# Substitutions in an antibody Fv directed at a DUF5082 domain-containing protein

A lone cysteine lies among the charged and hydrophobic side chains of a helical site on the target, a DUF5082 domain-containing protein. The binder is an antibody Fv.

Target sequence: MSRRSDIEHEIHSYERKIDNCERRMSRLEDIYDSMSTKRMYVESDVYEPERTYDMTFSEEFLGKLEQNSEEYQLEINNRTDTFLCNVTQFMNSIKRAIERLCEMIEEYRDRIGDLEAELDSLDDNDEY

Starting Fv: VH: EVQLQQSGAELVRPGALVKLSCKASGFSSTEPVTHWVKQRPEQGLELIGWINPDSGNTIYDPKFQDKASITADTSSNTAYLQLSSLTSEDTAVYYCARGSVITLLYWGQGTTLTVSS VL: DIKMTQSPSSMSASLGESVTITCKASRDIKIFLSWYQQKPWKSPKTLIYYAYLLMDGVPSRFSGSGSGQDYSLTISSLESDDTATYYCLQTYDSPYTFGSGTKLELK

This is the structural model for those sequences.
């Protein structure tokens, strides 16, 4: 009883984490859609490489991407060459963030699968 | 429940112009982009282009740039595909699909266009 | 343009078998690949997006794998309802391109 309840609680905890990742992915997709529009107004060629966001994934990192998108939307019209490079690098950072969220979701699904298998073994014992 | 309802089948003559529609309902606004996809028999699927109605921005596959015009009416949540200078090569089923710029997640039932001389 | 090479073009398989369909991209497309199922006379249905993520309502016997240029859709424990043509789509770079399709027949 206690172990079964603990397993079910932990499964629900992972399900909430997956839901959070999916909501964050939806917000990143909205920002990407908006930035795709802004890039169309900007001619290419000159770039100033932004420091690449590293491979470390965090909720704070995702929040920074949302904030940066708002700043770029406000300032596109006068800094075309600089913003072309920055917008392109920012859009690539959004794609990397989506990749990390997909990895997290897969990890959580694997954990749920293991927990569901353990729960099934407890149900099989109930057959005695 | 999300739905994409496409306009009915069309039978038209070569050289004509046709406007197909795709009305969305039940979407929460997180999937604002409508893509249009062509399927000729035995030719598979081809992306025509897409529209983000929030910005009015459209993108076309180069093969369709002179053939297709994609528009949207945000008040009716409807996207449109206009095809011009129709030939027998335009005979196909046309699908709309809804998602983001980088995802096609929900599909309409398709509209059959037949161009017959 | 990114070319998507899908294989096999058609296949037959028996109930309960595990089948794998592949797509090869001409360039690295990361996770920006999706899989669609289309039954005769029906519209496409999204199975998988971002290479791995199962669309709501899609049975867990469908799975996606791969990275870089090589991607696979696996159907474990084939059911009769799985008879369809399967397409991949890359959305890494414009213009977005579909694979040519894999027709899966039961037998």

All structures and effects on binding described here come from computation, not experiment. Binder residues are labelled VH or VL, and numbering runs sequentially along each chain. Each design is compared with the parent sequence, meaning the best design up to that point.

## 1. VL Tyr50 and VL Tyr92

Following substitution of leucine in place of VL Tyr50 and valine in place of VL Tyr92, predicted binding is greatly reduced. In the parent sequence, VL Tyr50 of CDR-L2 lies against target Met25, Glu29, Ile98 and Cys102 and hydrogen-bonds to Glu29. VL Tyr92 of CDR-L3 bonds to target Lys95 through its backbone.

The variant cannot be placed reliably, so its contacts are unknown. Leucine lacks both the ring and the hydroxyl that suit this mixed surface, although either substitution could be responsible.

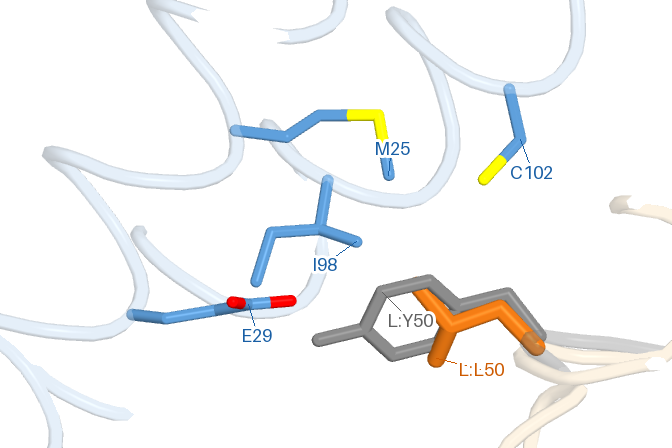
Leucine (orange) in place of VL Tyr50 (gray), overlaid on the parent pose, with target Met25, Glu29, Ile98 and Cys102 in blue. In every panel, a dashed line is a polar contact in that particular model; a bond that most other predictions lack is treated as absent in the text.

## 2. VH Ser100 and VL Ile31

Isoleucine in place of VH Ser100, with valine in place of VL Ile31, is predicted to make the Fv bind worse. VH Ser100 of CDR-H3 originally rests against target Glu29, and VL Ile31 of CDR-L1 covers target Ile98, Glu99 and Cys102. No dependable model of the new complex emerges. A hydrophobic branch beside a carboxylate and a shorter reach toward the cysteine are both plausible costs.

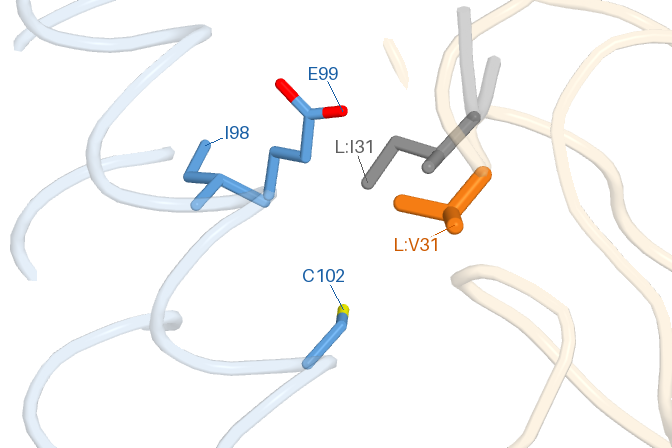
Valine in place of VL Ile31, with target Ile98, Glu99 and Cys102.

## 3. VH Ser100 and VL Met55

With glycine in place of VH Ser100 and alanine in place of VL Met55, the binder is expected to hold the target less firmly. Glycine removes the side chain that meets target Glu29 and may loosen CDR-H3. VL Met55, in CDR-L2, has no consistent contact with the target, so any effect there is probably indirect. The variant's binding geometry is too uncertain to test either idea.

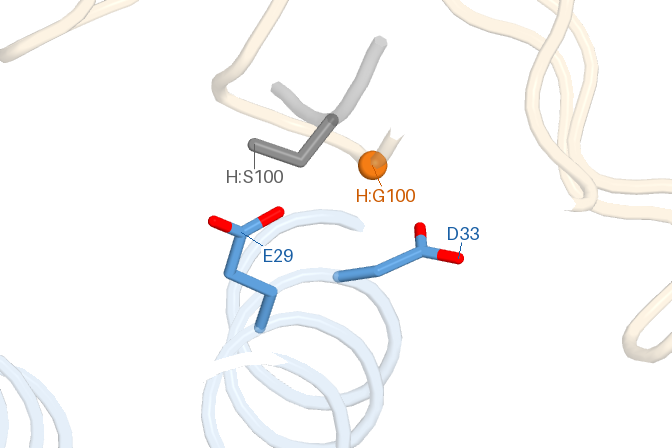
Glycine in place of VH Ser100, with target Glu29 and Asp33.

## 4. VH Ser55 and VH Ser100

Relative to the parent sequence, asparagine in place of VH Ser55 and glycine in place of VH Ser100 make the modelled interaction much weaker. VH Ser55 of CDR-H2 only grazes target Thr37, and the variant has no reliable placement. Two unfavorable designs now share VH Gly100, which casts suspicion on it, but the contacts do not explain the larger loss here. The starting Fv remains the parent sequence.

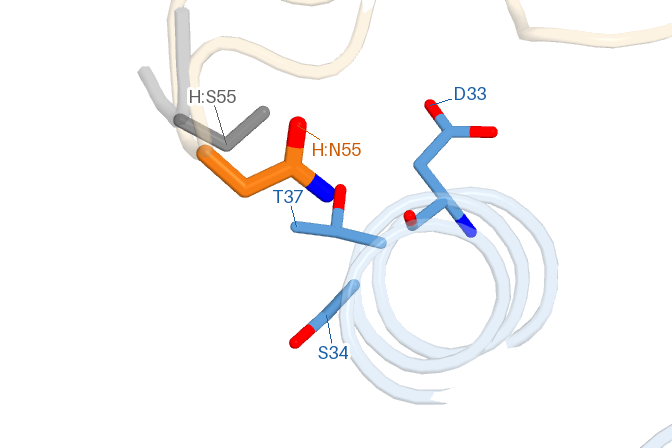
Asparagine in place of VH Ser55, overlaid on the parent pose, with target Asp33, Ser34 and Thr37.

## 5. VH Ser55 and VH Asn57

Asparagine in place of VH Ser55, combined with glycine in place of VH Asn57, helps predicted binding. VH Asn55 now lies against target Thr37 and hydrogen-bonds to it, while VH Gly57 gives up the former packing against target Thr37 and Met40. Elsewhere, VL Phe32 gains contact with target Glu99.

The amide in effect moves along CDR-H2 to a position where it may pair better with the threonine. VH Asn55 is thus acceptable in this setting, despite the preceding result. Both substitutions are carried forward.

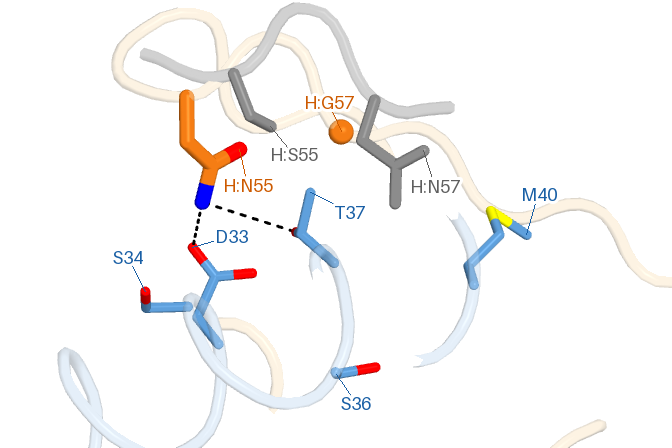
Glycine in place of VH Asn57 and asparagine in place of VH Ser55, with target Asp33, Ser34, Ser36, Thr37 and Met40.

## 6. VH Ile102 and VL Tyr52

Following substitution of leucine in place of VH Ile102 and serine in place of VL Tyr52, computed binding is enhanced. In CDR-H3, leucine keeps the contact with target Tyr32 and also reaches target Lys95, perhaps because it branches farther from the backbone. In CDR-L2, serine hydrogen-bonds to target Glu106, which the tyrosine merely leaned against.

VH Trp50 and VH Val101 also gain contact with target Ser36, VL Phe32 takes over from VL Ile31 at target Ile98, and VL Lys30 draws back from target Glu99. The benefit cannot be divided between the substitutions, and both enter the parent sequence.

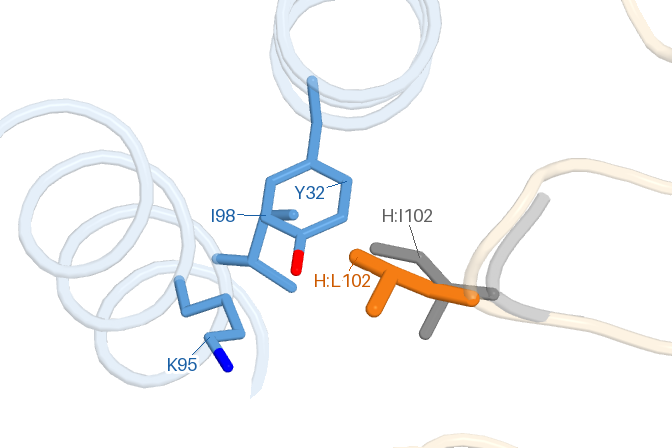
Leucine in place of VH Ile102, with target Tyr32, Lys95 and Ile98.

## 7. VH Pro32 and VL Tyr50

Alanine in place of VH Pro32, with serine in place of VL Tyr50, is predicted to make the Fv bind far worse. VH Pro32 of CDR-H1 only brushes target Asp33, though it may shape its loop. Serine retains a hydroxyl but is probably too short to span target Met25, Glu29, Ile98 and Cys102 as the tyrosine does. Without a trustworthy model of the complex, this remains an inference.

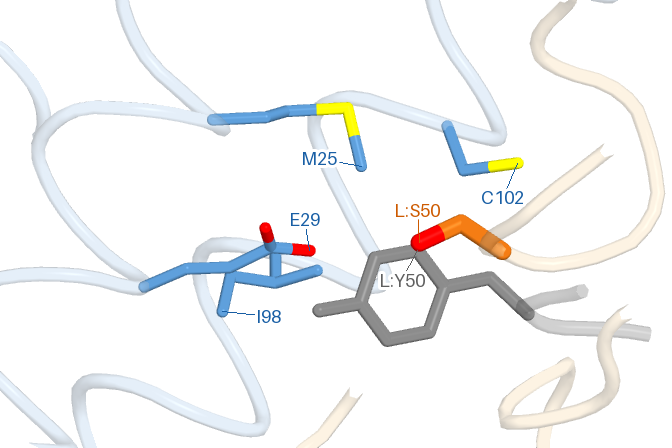
Serine in place of VL Tyr50, with target Met25, Glu29, Ile98 and Cys102.

## 8. VH Gly57 and VH Val101

With threonine in place of VH Gly57 and leucine in place of VH Val101, the binder is expected to hold the target less firmly. Threonine settles against target Thr37 and Met40, which glycine scarcely reaches. Leucine preserves valine's contacts with target Tyr32 and Asp33, including the backbone hydrogen bond to Asp33, but both it and VH Trp50 lose target Ser36. Larger side chains may disturb the seating of VH even while adding local contact.

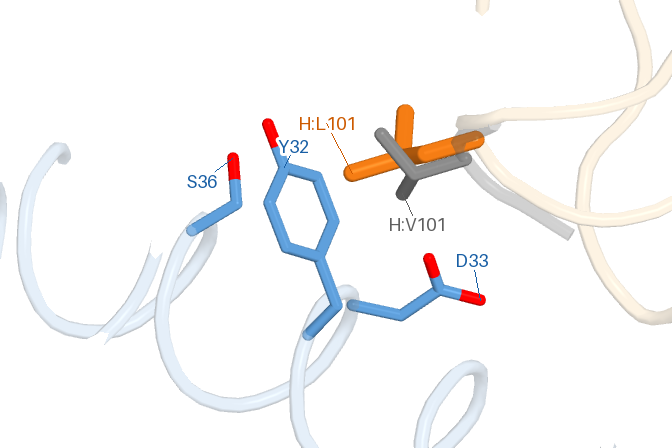
Leucine in place of VH Val101, with target Tyr32, Asp33 and Ser36.

## 9. VH Leu102

Relative to the parent sequence, lysine in place of VH Leu102 makes the modelled interaction much weaker. The leucine sits against target Tyr32 and Lys95, whereas the lysine variant cannot be positioned with confidence. As the only substitution, lysine accounts for the loss, probably by putting a positive charge into a packed position next to another lysine.

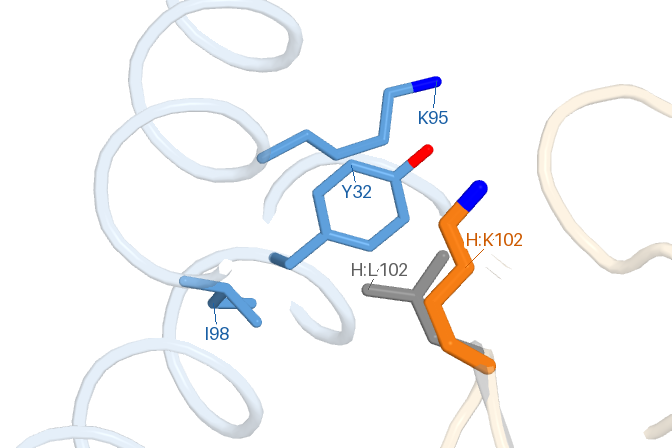
Lysine in place of VH Leu102, overlaid on the parent pose, with target Tyr32, Lys95 and Ile98.

## 10. VH Glu31

Lysine in place of VH Glu31 helps predicted binding. The CDR-H1 glutamate makes no lasting contact with the target. Lysine forms salt bridges with target Glu29 and Asp30 and hydrogen-bonds to both the side chain and backbone of target Ser26, while VH Val101 loses its contact with target Ser36.

The charge reversal appears to give this acidic patch a complementary partner, and it may also relieve repulsion. VH Lys31 is carried forward.

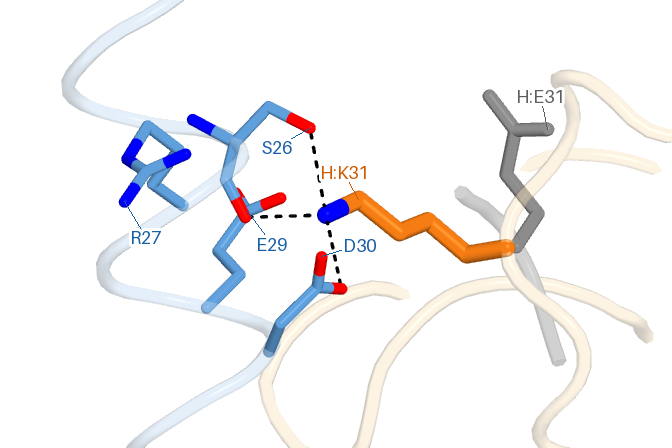
Lysine in place of VH Glu31, with target Ser26, Arg27, Glu29 and Asp30.

## 11. VH Ser100 and VH Val101

Following substitution of tyrosine in place of VH Ser100 and asparagine in place of VH Val101, computed binding is reduced. Tyrosine extends from target Glu29 to Asp33. Asparagine keeps the backbone bond to target Asp33 but no longer packs against it. Although CDR-L1 gains contacts with target Ile98 and Glu99, VH Lys31 loses its hold on target Ser26, possibly because the bulky ring crowds it.

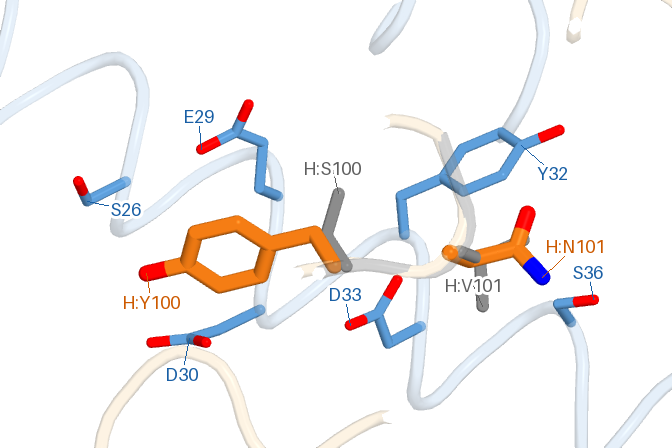
Asparagine in place of VH Val101 and tyrosine in place of VH Ser100, with target Ser26, Glu29, Asp30, Tyr32, Asp33 and Ser36.

## 12. VL Phe32

Valine in place of VL Phe32 is predicted to make the Fv bind worse. The CDR-L1 phenylalanine lies against target Lys95 and Ile98, whereas valine makes only a glancing contact with Lys95. This isolated substitution suggests that hydrophobicity alone is insufficient here and that the ring's reach matters.

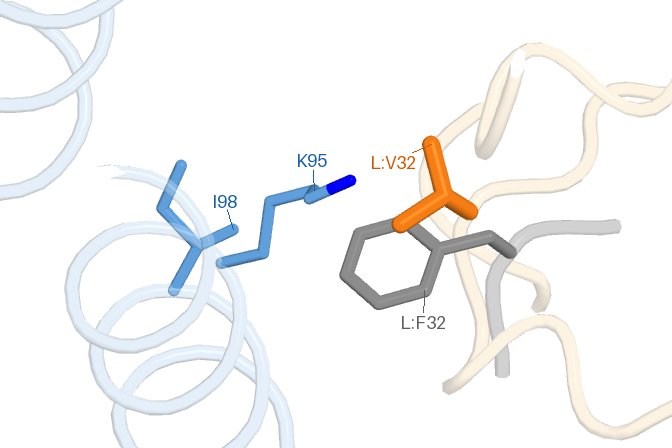
Valine in place of VL Phe32, with target Lys95 and Ile98.

## 13. VL Tyr50 and VL Tyr92

With phenylalanine in place of VL Tyr50 and serine in place of VL Tyr92, the binder is expected to hold the target less firmly. Phenylalanine preserves the ring's packing but loses the hydrogen bond to target Glu29, which bonds to VH Ser100 instead. VL Ser92 keeps the backbone bond to target Lys95 without the tyrosine's packing, and VH Lys31 parts from target Ser26. The missing hydroxyl is a plausible cost, but it is not tested alone.

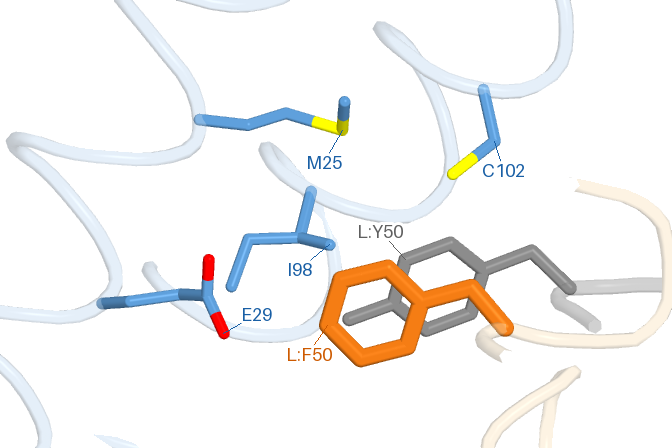
Phenylalanine in place of VL Tyr50, with target Met25, Glu29, Ile98 and Cys102.

## 14. VH Val101 and VL Lys30

Relative to the parent sequence, isoleucine in place of VH Val101 and glutamate in place of VL Lys30 make the modelled interaction weaker. Isoleucine reproduces valine's contacts with target Tyr32 and Asp33. In CDR-L1, glutamate brings a negative charge close to target Glu99, which the lysine only skimmed. VL Phe32 also loses target Ile98, and VL Leu53 loses target Ile105. Repulsion is a likely contributor, though the larger isoleucine may share responsibility.

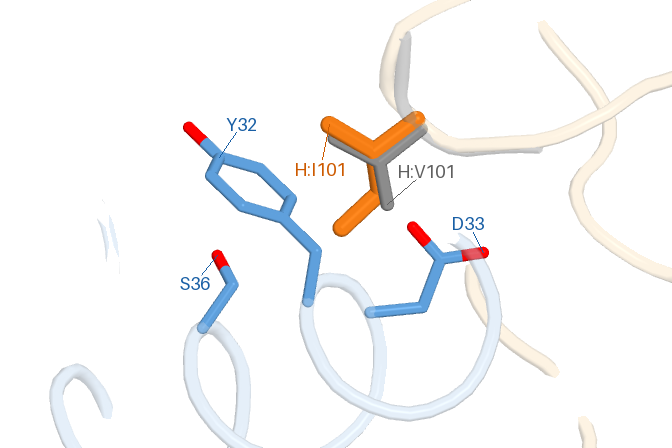
Isoleucine in place of VH Val101, with target Tyr32, Asp33 and Ser36.

## 15. VH Gly57 and VH Ser100

Asparagine in place of VH Gly57, combined with tyrosine in place of VH Ser100, hurts predicted binding. In the parent sequence, the glycine backbone hydrogen-bonds to target Tyr41. Asparagine trades this for a bond to the backbone of target Ser36 and contact with target Thr37. Tyrosine again adds target Asp33 while VH Lys31 loses target Ser26, a repetition consistent with crowding by the ring.

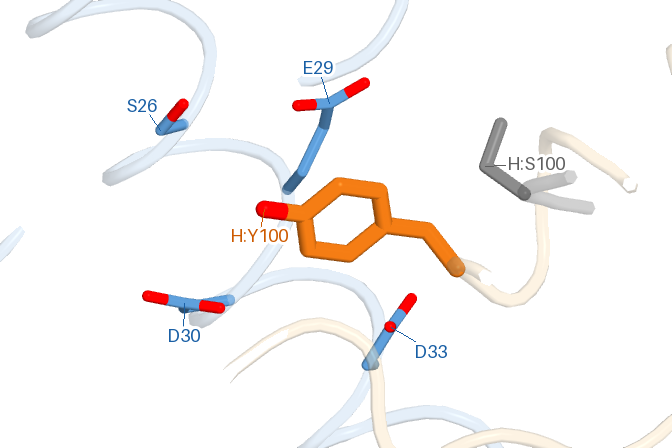
Tyrosine in place of VH Ser100, with target Ser26, Glu29, Asp30 and Asp33.

## 16. VH Leu102 and VL Tyr50

Following substitution of isoleucine in place of VH Leu102 and histidine in place of VL Tyr50, computed binding is reduced. Isoleucine retains target Tyr32 but falls short of Lys95. Histidine still hydrogen-bonds to target Glu29 and meets Ile98 and Cys102, yet no longer packs against Met25 or Glu29. VH Lys31 also loses target Ser26. Keeping the bond to the glutamate seems insufficient when the surrounding contacts thin out.

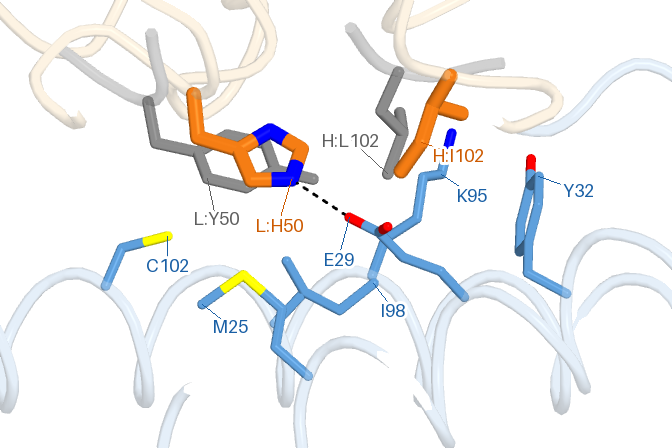
Histidine in place of VL Tyr50 and isoleucine in place of VH Leu102, with target Met25, Glu29, Tyr32, Lys95, Ile98 and Cys102.

## The best design and what the target favors

Design 10 is the best overall, with a confidently modelled interface and far better predicted binding than the starting Fv. It carries VH Lys31, Asn55, Gly57 and Leu102, together with VL Ser52.

Final Fv: VH: EVQLQQSGAELVRPGALVKLSCKASGFSSTKPVTHWVKQRPEQGLELIGWINPDNGGTIYDPKFQDKASITADTSSNTAYLQLSSLTSEDTAVYYCARGSVLTLLYWGQGTTLTVSS VL: DIKMTQSPSSMSASLGESVTITCKASRDIKIFLSWYQQKPWKSPKTLIYYASLLMDGVPSRFSGSGSGQDYSLTISSLESDDTATYYCLQTYDSPYTFGSGTKLELK

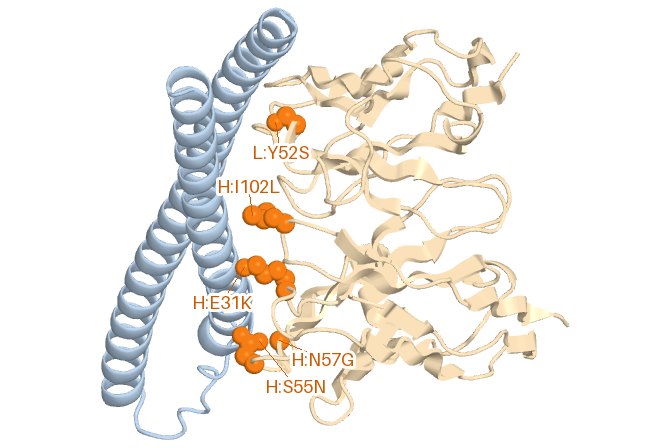
The final complex, with the target in pale blue, the binder in pale orange and side chains that differ from the start as orange spheres.

The predictions favor aromatic and aliphatic cover over target Met25, Tyr32, Lys95, Ile98 and Cys102. Single substitutions support leucine over lysine at VH 102 and phenylalanine over valine at VL 32, while VL Ile31 and VL Leu53 add packing around the cysteine. Tyrosine appears to suit VL 50 by combining a broad ring with a hydrogen bond to target Glu29. Every design replacing it fares worse, although each also has a second substitution.

Around this core, the predictions favor polar complementarity, most clearly lysine at VH 31 facing target Glu29 and Asp30. Paired substitutions support serine at VL 52 beside target Glu106, and asparagine at VH 55 with glycine at VH 57 near target Thr37 and Tyr41. They also favor keeping the compact VH Ser100 and VH Val101.

The models argue against a positive charge at VH 102, acidic side chains facing the target's carboxylates, smaller replacements for the VL rings, and extra bulk at VH 57, 100 or 101, even where that bulk adds contacts.